Nanobody design against a PqqD family protein

The starting design is a nanobody that sits against helices and neighbouring loops of its target, a PqqD family protein from Bacillota. Every structure and outcome here is computed, and nothing has been measured.

Target sequence: MTINRKDNIVCRKIHGSYFLIDISDNYSGDKCSLYEVNQTGMFIWNNIDGNKTIFDLSQLLKDAIIDDIDIEILHNDVSEFVSTLIQKNFLEV

Starting nanobody: QVQLVESGGGLVQAGGSLRLSCAASGFTVSDYTIAWYRQAPGKEREWVAAILALTGSPKYADSVKGRFTISRDNAKNTVYLQMNSLKPEDTAVYYCYVKIGEKYWGQGTQVTVSA

Here is the predicted structure of the unmutated complex.
């Protein structure tokens, strides 16, 4: 039920944009997986610590952005983002 | 400096339409959730619509769902609220809102819907 960041994924600011980058330490290969995130995506990423559920992350986002929005709506938004990170192999489940 | 400037309000007959604009400066609108609130005289400010930062999904209060559409134009750094099928109870000052650590509000734009 909890999720965690993989150790080889770093966040970098490049030309005013934020990216999550797979920097597999054993290679200086030609391909580097990049995934652009915005400030909210970076906020969620930074709060994934192995001890939080998607609901926990959604509550943090609700507190940080809009108090009045239905938590179920934010939960769906965070779930979609986390699913994308899992697909990109940036998270351990 | 974070600023939000609303425009597009006015007087319109019931059943009519208006489009509100929220021009943002000091931040990029696609980085944050942007919301519209409204406040009628003697009432508390209430949430109307939001465009969510993570997915860009629009969300609406039940009272406006199906009639209002929130959108954004990232090139113009502007958020819009298209208001259709307006009712007298939609009469209010409409505010644009963002939270970036601190809460930021625009000055508001008056919408008046006559019977």
């Amino acid at each position: 039920m909890t999720i965690n960041r993989k150790d080889n994924i770093v966040c970098r600011k490049i030309h005013g944009s934020y990216f999550l980058i797979d920097i597999s330490d054993n290679y200086s290969g030609d391909k580097c997986s990049l995934y652009e995130v915005n400030q909210t995506g970076m906020f969620i990423w930074n709060n994934i610590d192995g001890n939080k559920t998607i609901f926990d992350l959604s509550q943090l986002l609700k507190d940080a952005i809009i108090d009045d929005i239905d938590i179920e709506i934010l939960h769906n938004d965070v779930s979609e983002f986390v699913s994308t990170l899992i697909q990109k192999n940036f998270l351990e489940v | 400096q974070v600023q939000l400037v609303e425009s597009g309000g006015g007087l319109v007959q019931a059943g009519g339409s208006l489009r509100l604009s929220c021009a943002a400066s000091g931040f990029t609108v696609s980085d944050y959730t942007i919301a519209w609130y409204r406040q009628a005289p003697g009432k508390e400010r209430e949430w109307v619509a939001a465009i969510l930062a993570l997915t860009g999904s629009p969300k609406y209060a039940d009272s406006v769902k199906g009639r209002f559409t929130i959108s954004r134009d990232n090139a113009k750094n502007t958020v819009y609220l298209q208001m259709n099928s307006l009712k007298p109870e939609d009469t209010a000052v409409y505010y644009c809102y963002v939270k970036i650590g601190e809460k930021y509000w625009g000055q508001g734009t008056q919408v008046t819907v006559s019977a």

Numbering is sequential along each chain, without an antibody scheme. Of the binder's three recognition loops, CDR1 lies along target N38, Q39 and T40. CDR2 sets binder L54 among target T40, I44, V78 and F81, while binder L52 and T55 meet target D77. CDR3 reaches the target stretch from D63 to D67, and binder framework residue Y37 hydrogen-bonds to target D68. All replacements are in the binder, and each variant is made from, and compared with, the best design so far.

Problem. Binder Y97, in CDR3, only grazes target I65 and I66. What happens when Y97F removes its hydroxyl?

Solution. Predicted affinity is about the same, and tyrosine stays. F97 cannot be placed with confidence, but the result suggests that the hydroxyl contributes little.

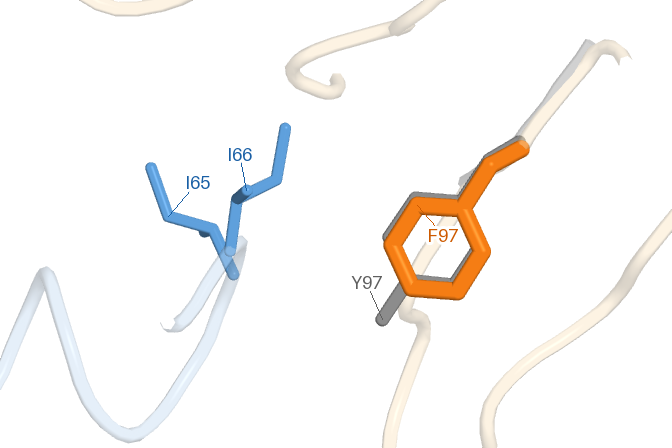
Y97F beside target I65 and I66, with the old side chain gray, the new one orange and target residues blue. In every panel, a dashed line is a polar contact in that particular model; some don't hold up in repeat predictions, and the text doesn't count them.

Problem. Binder S30, in CDR1, hydrogen-bonds through its backbone to target N38, while binder S57, in CDR2, has no steady partner. How does S30R+S57N fare?

Solution. It ranks better and becomes the best design so far. R30 keeps the backbone bond and adds a salt bridge to target E36, and N57 hydrogen-bonds to target E80. Both longer side chains reach acidic groups, so either or both could account for the gain.

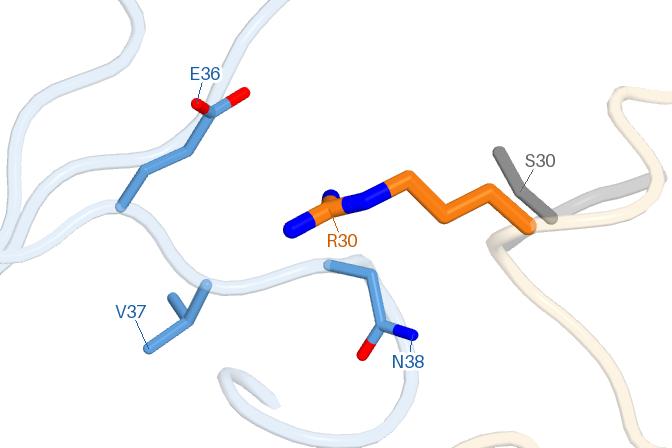
S30R with target E36, V37 and N38.

Problem. Binder D31 rests on target Q39 and hydrogen-bonds with Q39 and T40. Binder L54 nestles among target T40, I44, V78 and F81. What comes of enlarging both with D31E+L54F?

Solution. Predicted affinity decreases sharply, and the pair is dropped. Neither new side chain has a reliable position. A rigid ring may fit the leucine's site poorly, but the longer acid could also be responsible.

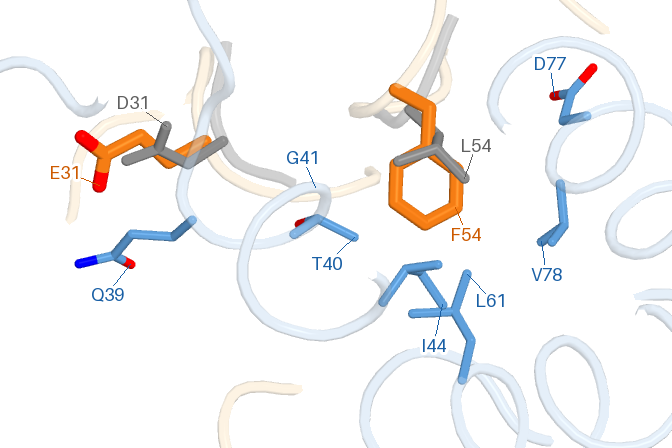
D31E+L54F with target residues including Q39, T40, I44 and V78.

Problem. Binder R30 has a salt bridge to target E36 and a backbone bond to target N38. Does R30K, which keeps the positive charge, make a difference?

Solution. The ranking hardly moves, so arginine remains. K30 merely brushes target N38, and binder D31 loses its backbone bond to target T40. These CDR1 contacts, including the salt bridge, therefore seem dispensable.

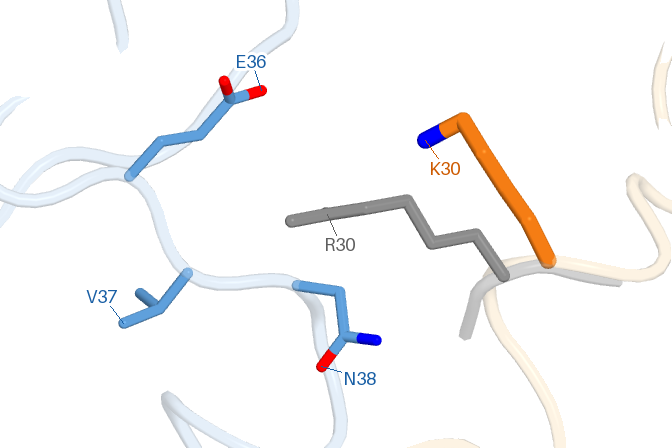
R30K with target E36, V37 and N38.

Problem. Binder A53, in CDR2, touches target T40 and makes a backbone hydrogen bond to target N38. What does the longer side chain of A53M do?

Solution. It is expected to hurt, and alanine is kept. The methionine's placement is uncertain. Where the backbone approaches the target so closely, there may be little room beyond a methyl group.

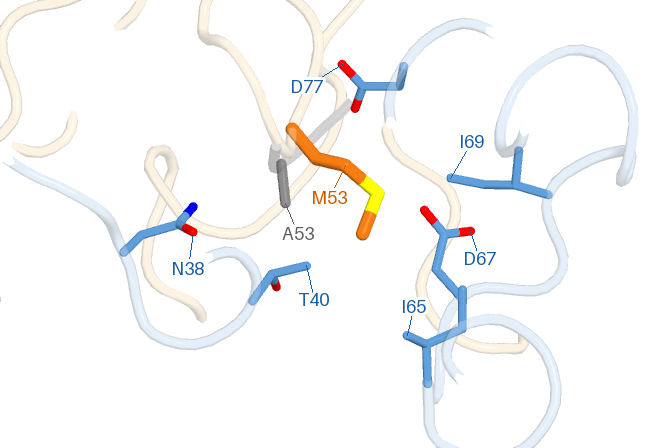
A53M with target residues including N38 and T40.

Problem. Binder T33, in CDR1, leans on target I66, and binder L52 on target D77. How does T33W+L52H, with a ring at each position, compare?

Solution. This variant ranks far worse and is set aside. Neither ring is confidently located. Tryptophan's bulk or histidine's polarity could disturb the fit, but their effects cannot be separated here.

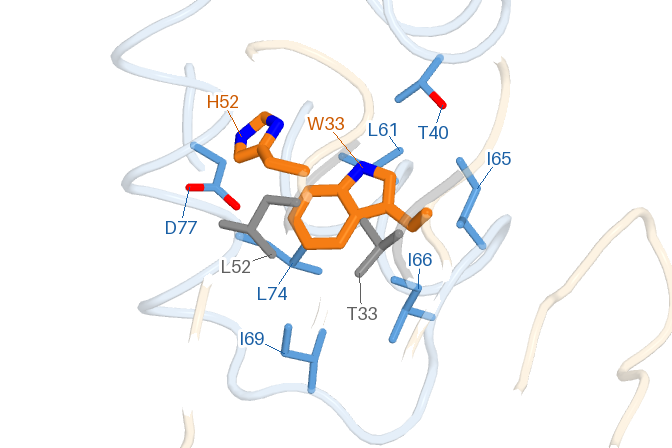
T33W+L52H with target residues including I65, I66, L74 and D77.

Problem. Binder L52 lies against target D77. L52I keeps its size and moves the branch nearer the backbone. What follows?

Solution. Predicted affinity increases greatly, and L52I is carried forward. I52 touches target L74 as well as D77. Meanwhile, binder R30 and D31 lose their backbone bonds to target N38 and T40, and binder A53 loses contact with target T40. A closer hydrophobic fit at L74 plausibly outweighs those losses.

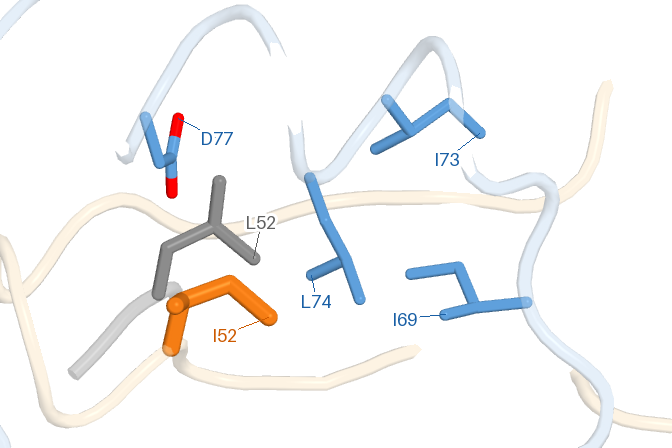
L52I with target I69, I73, L74 and D77.

Problem. Binder N57 hydrogen-bonds to target E80. What happens when N57S restores the original serine?

Solution. The variant ranks worse, so asparagine stays. Serine only skims target D77, the bond to E80 is gone, and binder T55 no longer rests on that glutamate. Serine is probably too short to reach, which suggests that N57 contributes to the earlier gain from S30R+S57N.

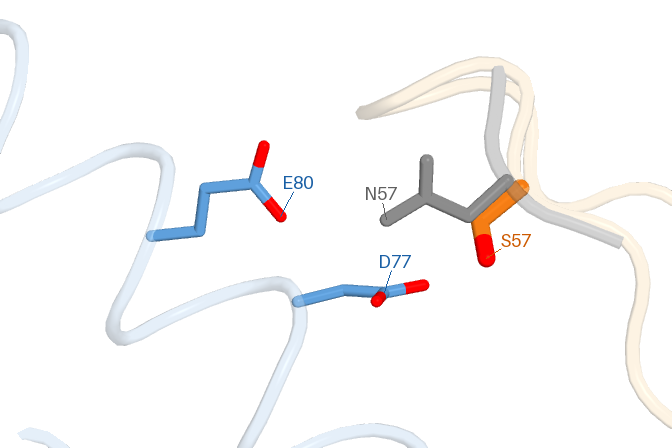
N57S with target D77 and E80.

Problem. Binder L54 contacts target T40, I44, V78 and F81. How does the smaller, more polar side chain of L54T do there?

Solution. Predicted affinity decreases steeply, and leucine is retained. No dependable pose emerges for threonine. It likely fills less of this mostly hydrophobic patch and brings a hydroxyl that is costly to bury.

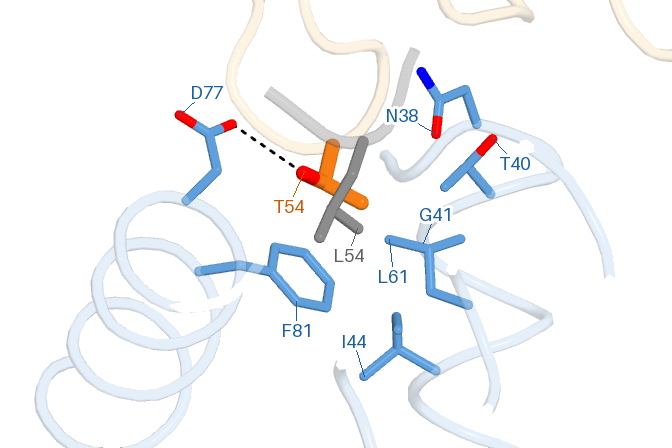
L54T with target residues including T40, I44 and F81.

Problem. Binder K59, in CDR2, lies along target I73 and forms a salt bridge with target D77. What is the effect of changing the charged group with K59R?

Solution. The replacement is expected to help and joins the best design so far. R59 has the same partners, so the contacts alone do not explain the gain. Its broad, flat guanidinium group may pair more favorably with the carboxylate.

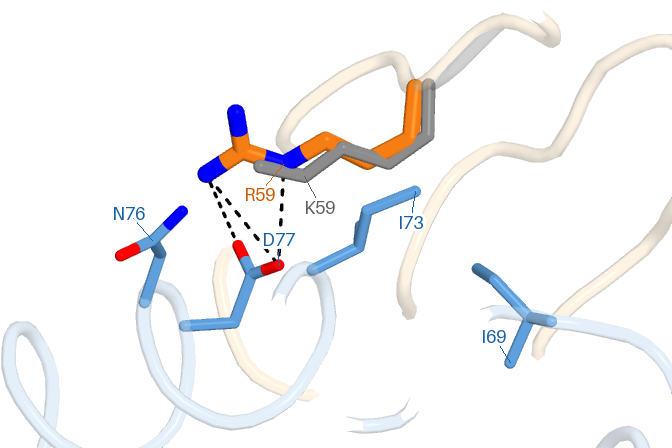
K59R with target I69, I73, N76 and D77.

Problem. Binder Y97 now hydrogen-bonds to the backbone of target I65. What does Y97E, trading the ring for an acid, bring?

Solution. Predicted affinity decreases, and the replacement is discarded. E97 sits near target D68, another negative charge. Binder R45 gains a salt bridge to that aspartate and binder R30 regains its backbone bond to target N38, but repulsion, perhaps with loss of the ring, appears to count for more.

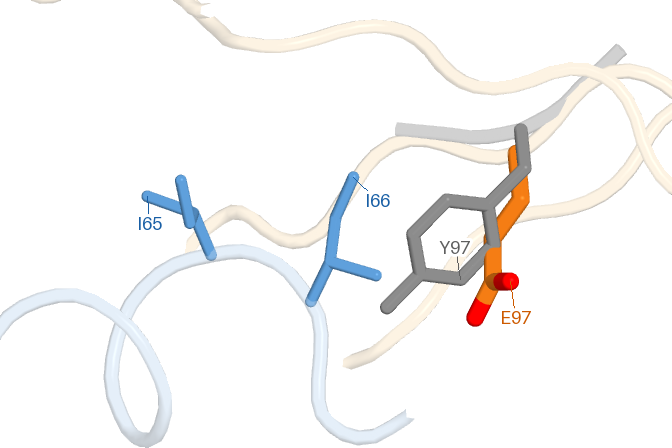
Y97E with target I65 and I66.

Problem. Binder I52 sits against target L74 and D77. Where does I52A rank?

Solution. It ranks far worse, leaving isoleucine in place. The alanine has no trustworthy pose, but a methyl group probably cannot span the gap to target L74. Taken with L52I, this suggests that both volume and shape matter here.

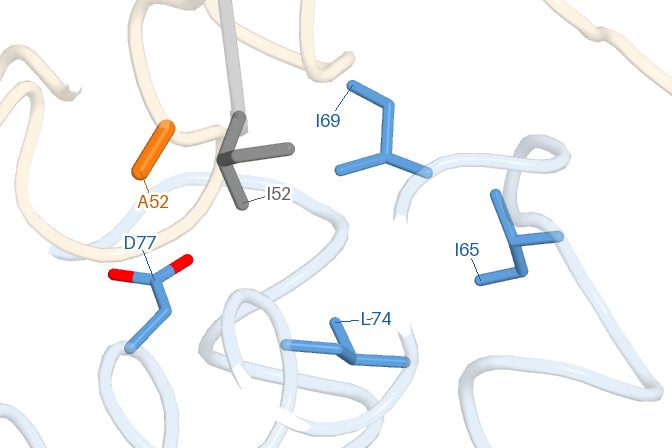
I52A with target I65, I69, L74 and D77.

Problem. Binder R30 at this stage makes only glancing contact with target N38. What happens when R30T shortens it and removes its charge?

Solution. Predicted affinity is essentially unchanged, and R30 stays. Threonine touches target N38 just as lightly. As with lysine, the side chain here seems to carry little of the interface.

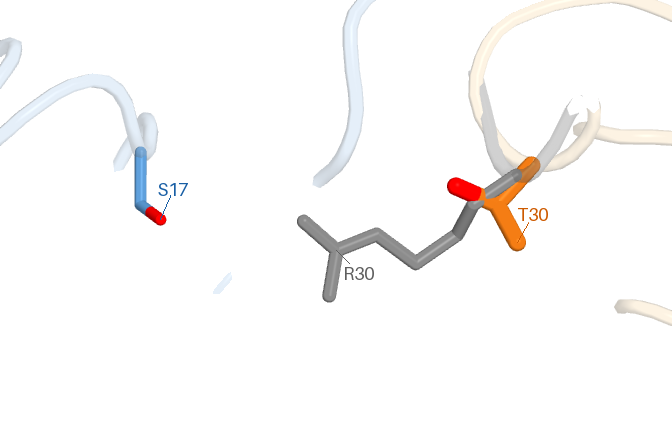
R30T with target S17.

Problem. Binder T55 hydrogen-bonds to target D77 and presses against D77 and E80. T55I keeps the branching but makes the side chain nonpolar. How does it fare?

Solution. It is expected to hurt badly and is not kept. I55 touches target D77, E80 and F81, and binder L54 gains contact with D77. However, the hydroxyl's bond disappears, binder N57 loses its bond to target E80, and binder T33 parts from target I66. Extra packing apparently cannot repay the cost of depriving carboxylates of their polar partners.

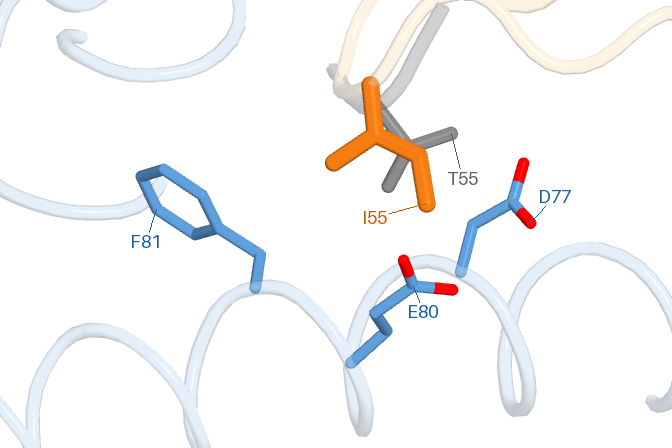
T55I with target D77, E80 and F81.

Problem. Binder R59 rests on target I73 and pairs with the charge of target D77. What does R59Y do?

Solution. Predicted affinity decreases by a wide margin, so arginine remains. Tyrosine lies against target I73 and D77 and hydrogen-bonds to N76 and D77, but it cannot form the salt bridge. The positive charge shared by lysine and arginine is probably what it lacks.

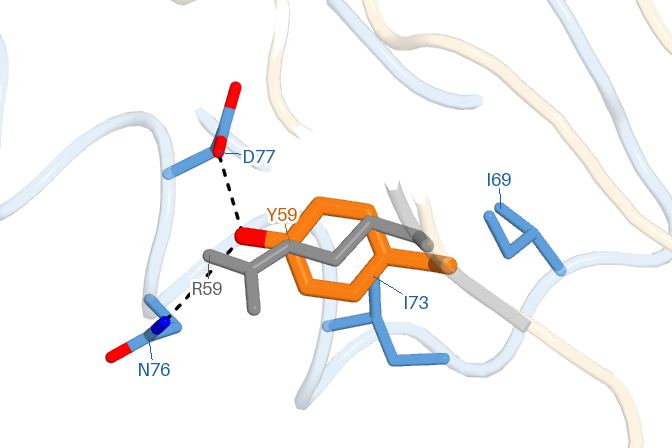
R59Y with target I69, I73, N76 and D77.

Problem. Binder L54 still occupies the patch formed by target T40, I44, V78 and F81. How does the larger, aromatic side chain of L54Y compare?

Solution. The variant ranks far worse and is dropped. Tyrosine cannot be reliably positioned. Together with L54T, this points to a site suited to a medium-sized aliphatic group. The D31E+L54F result agrees, although it does not isolate the ring.

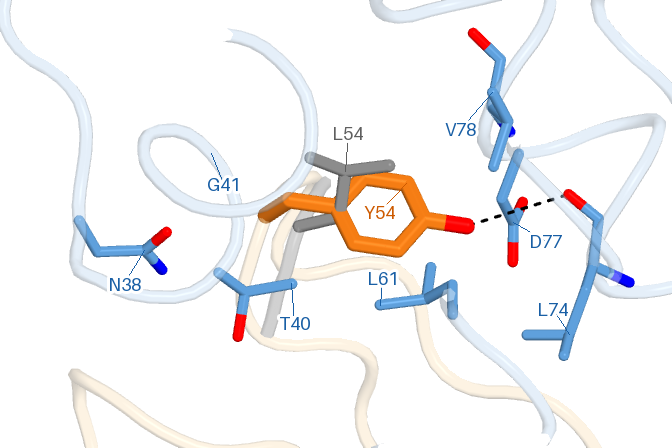
L54Y with target residues including T40, L61, L74 and V78.

Problem. Binder Y97 has its hydrogen bond to the backbone of target I65, which it lacks in the starting design. What does Y97F do in this setting?

Solution. The two designs rank about level, and tyrosine is kept. F97 loses the bond and only grazes target I65. That bond seems to add little, so the setback with glutamate more likely reflects its charge or the missing ring.

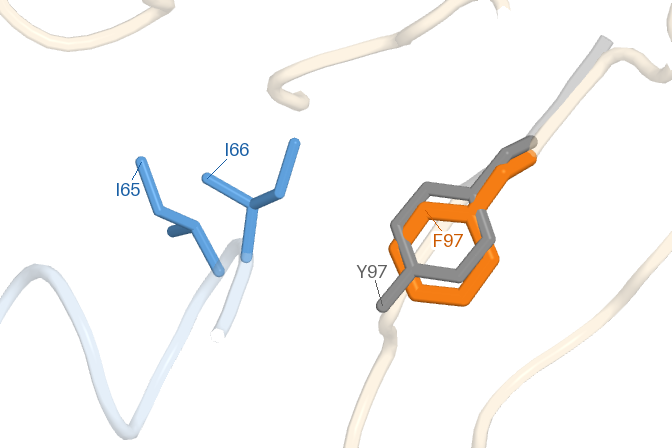
Y97F with target I65 and I66.

The best design overall is S30R+L52I+S57N+K59R. It ranks far better than the start, and its interface is predicted with confidence.

Final nanobody: QVQLVESGGGLVQAGGSLRLSCAASGFTVRDYTIAWYRQAPGKEREWVAAIIALTGNPRYADSVKGRFTISRDNAKNTVYLQMNSLKPEDTAVYYCYVKIGEKYWGQGTQVTVSA

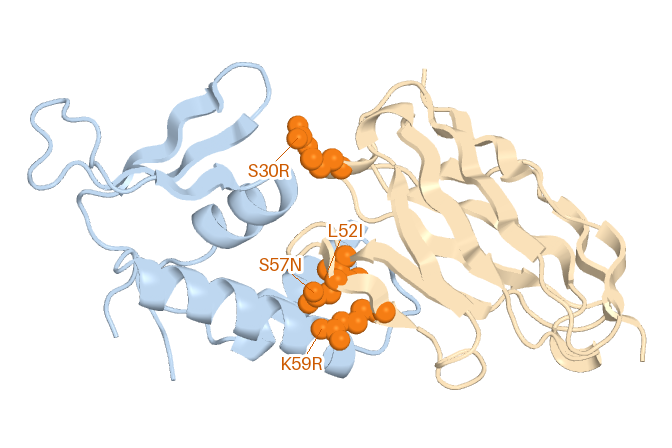
The whole final complex, with the target pale blue, the binder pale orange and side chains that differ from the start as orange spheres.

The predictions favor a binder whose CDR2 fits the target's hydrophobic surface and supplies partners for the acids beside it. That means leucine at binder position 54 against target T40, I44, V78 and F81, isoleucine at 52 against target L74, and a small alanine between them. Alongside, binder T55 and N57 offer hydrogen bonds to target D77 and E80, and position 59 calls for a positive charge, preferably arginine, lying over target I73 to reach D77.

In the final model, binder Y32, T33, Y37, W47, K99 and K103 add surrounding contacts, though none is tested alone. Binder position 30 tolerates arginine, lysine or threonine, and 97 accepts tyrosine or phenylalanine. The predictions argue against shrinking 52, lengthening 53, putting a small polar or an aromatic residue at 54, removing the hydrogen-bonding groups of T55 or N57, neutralizing 59, and placing an acid at 97 near target D68.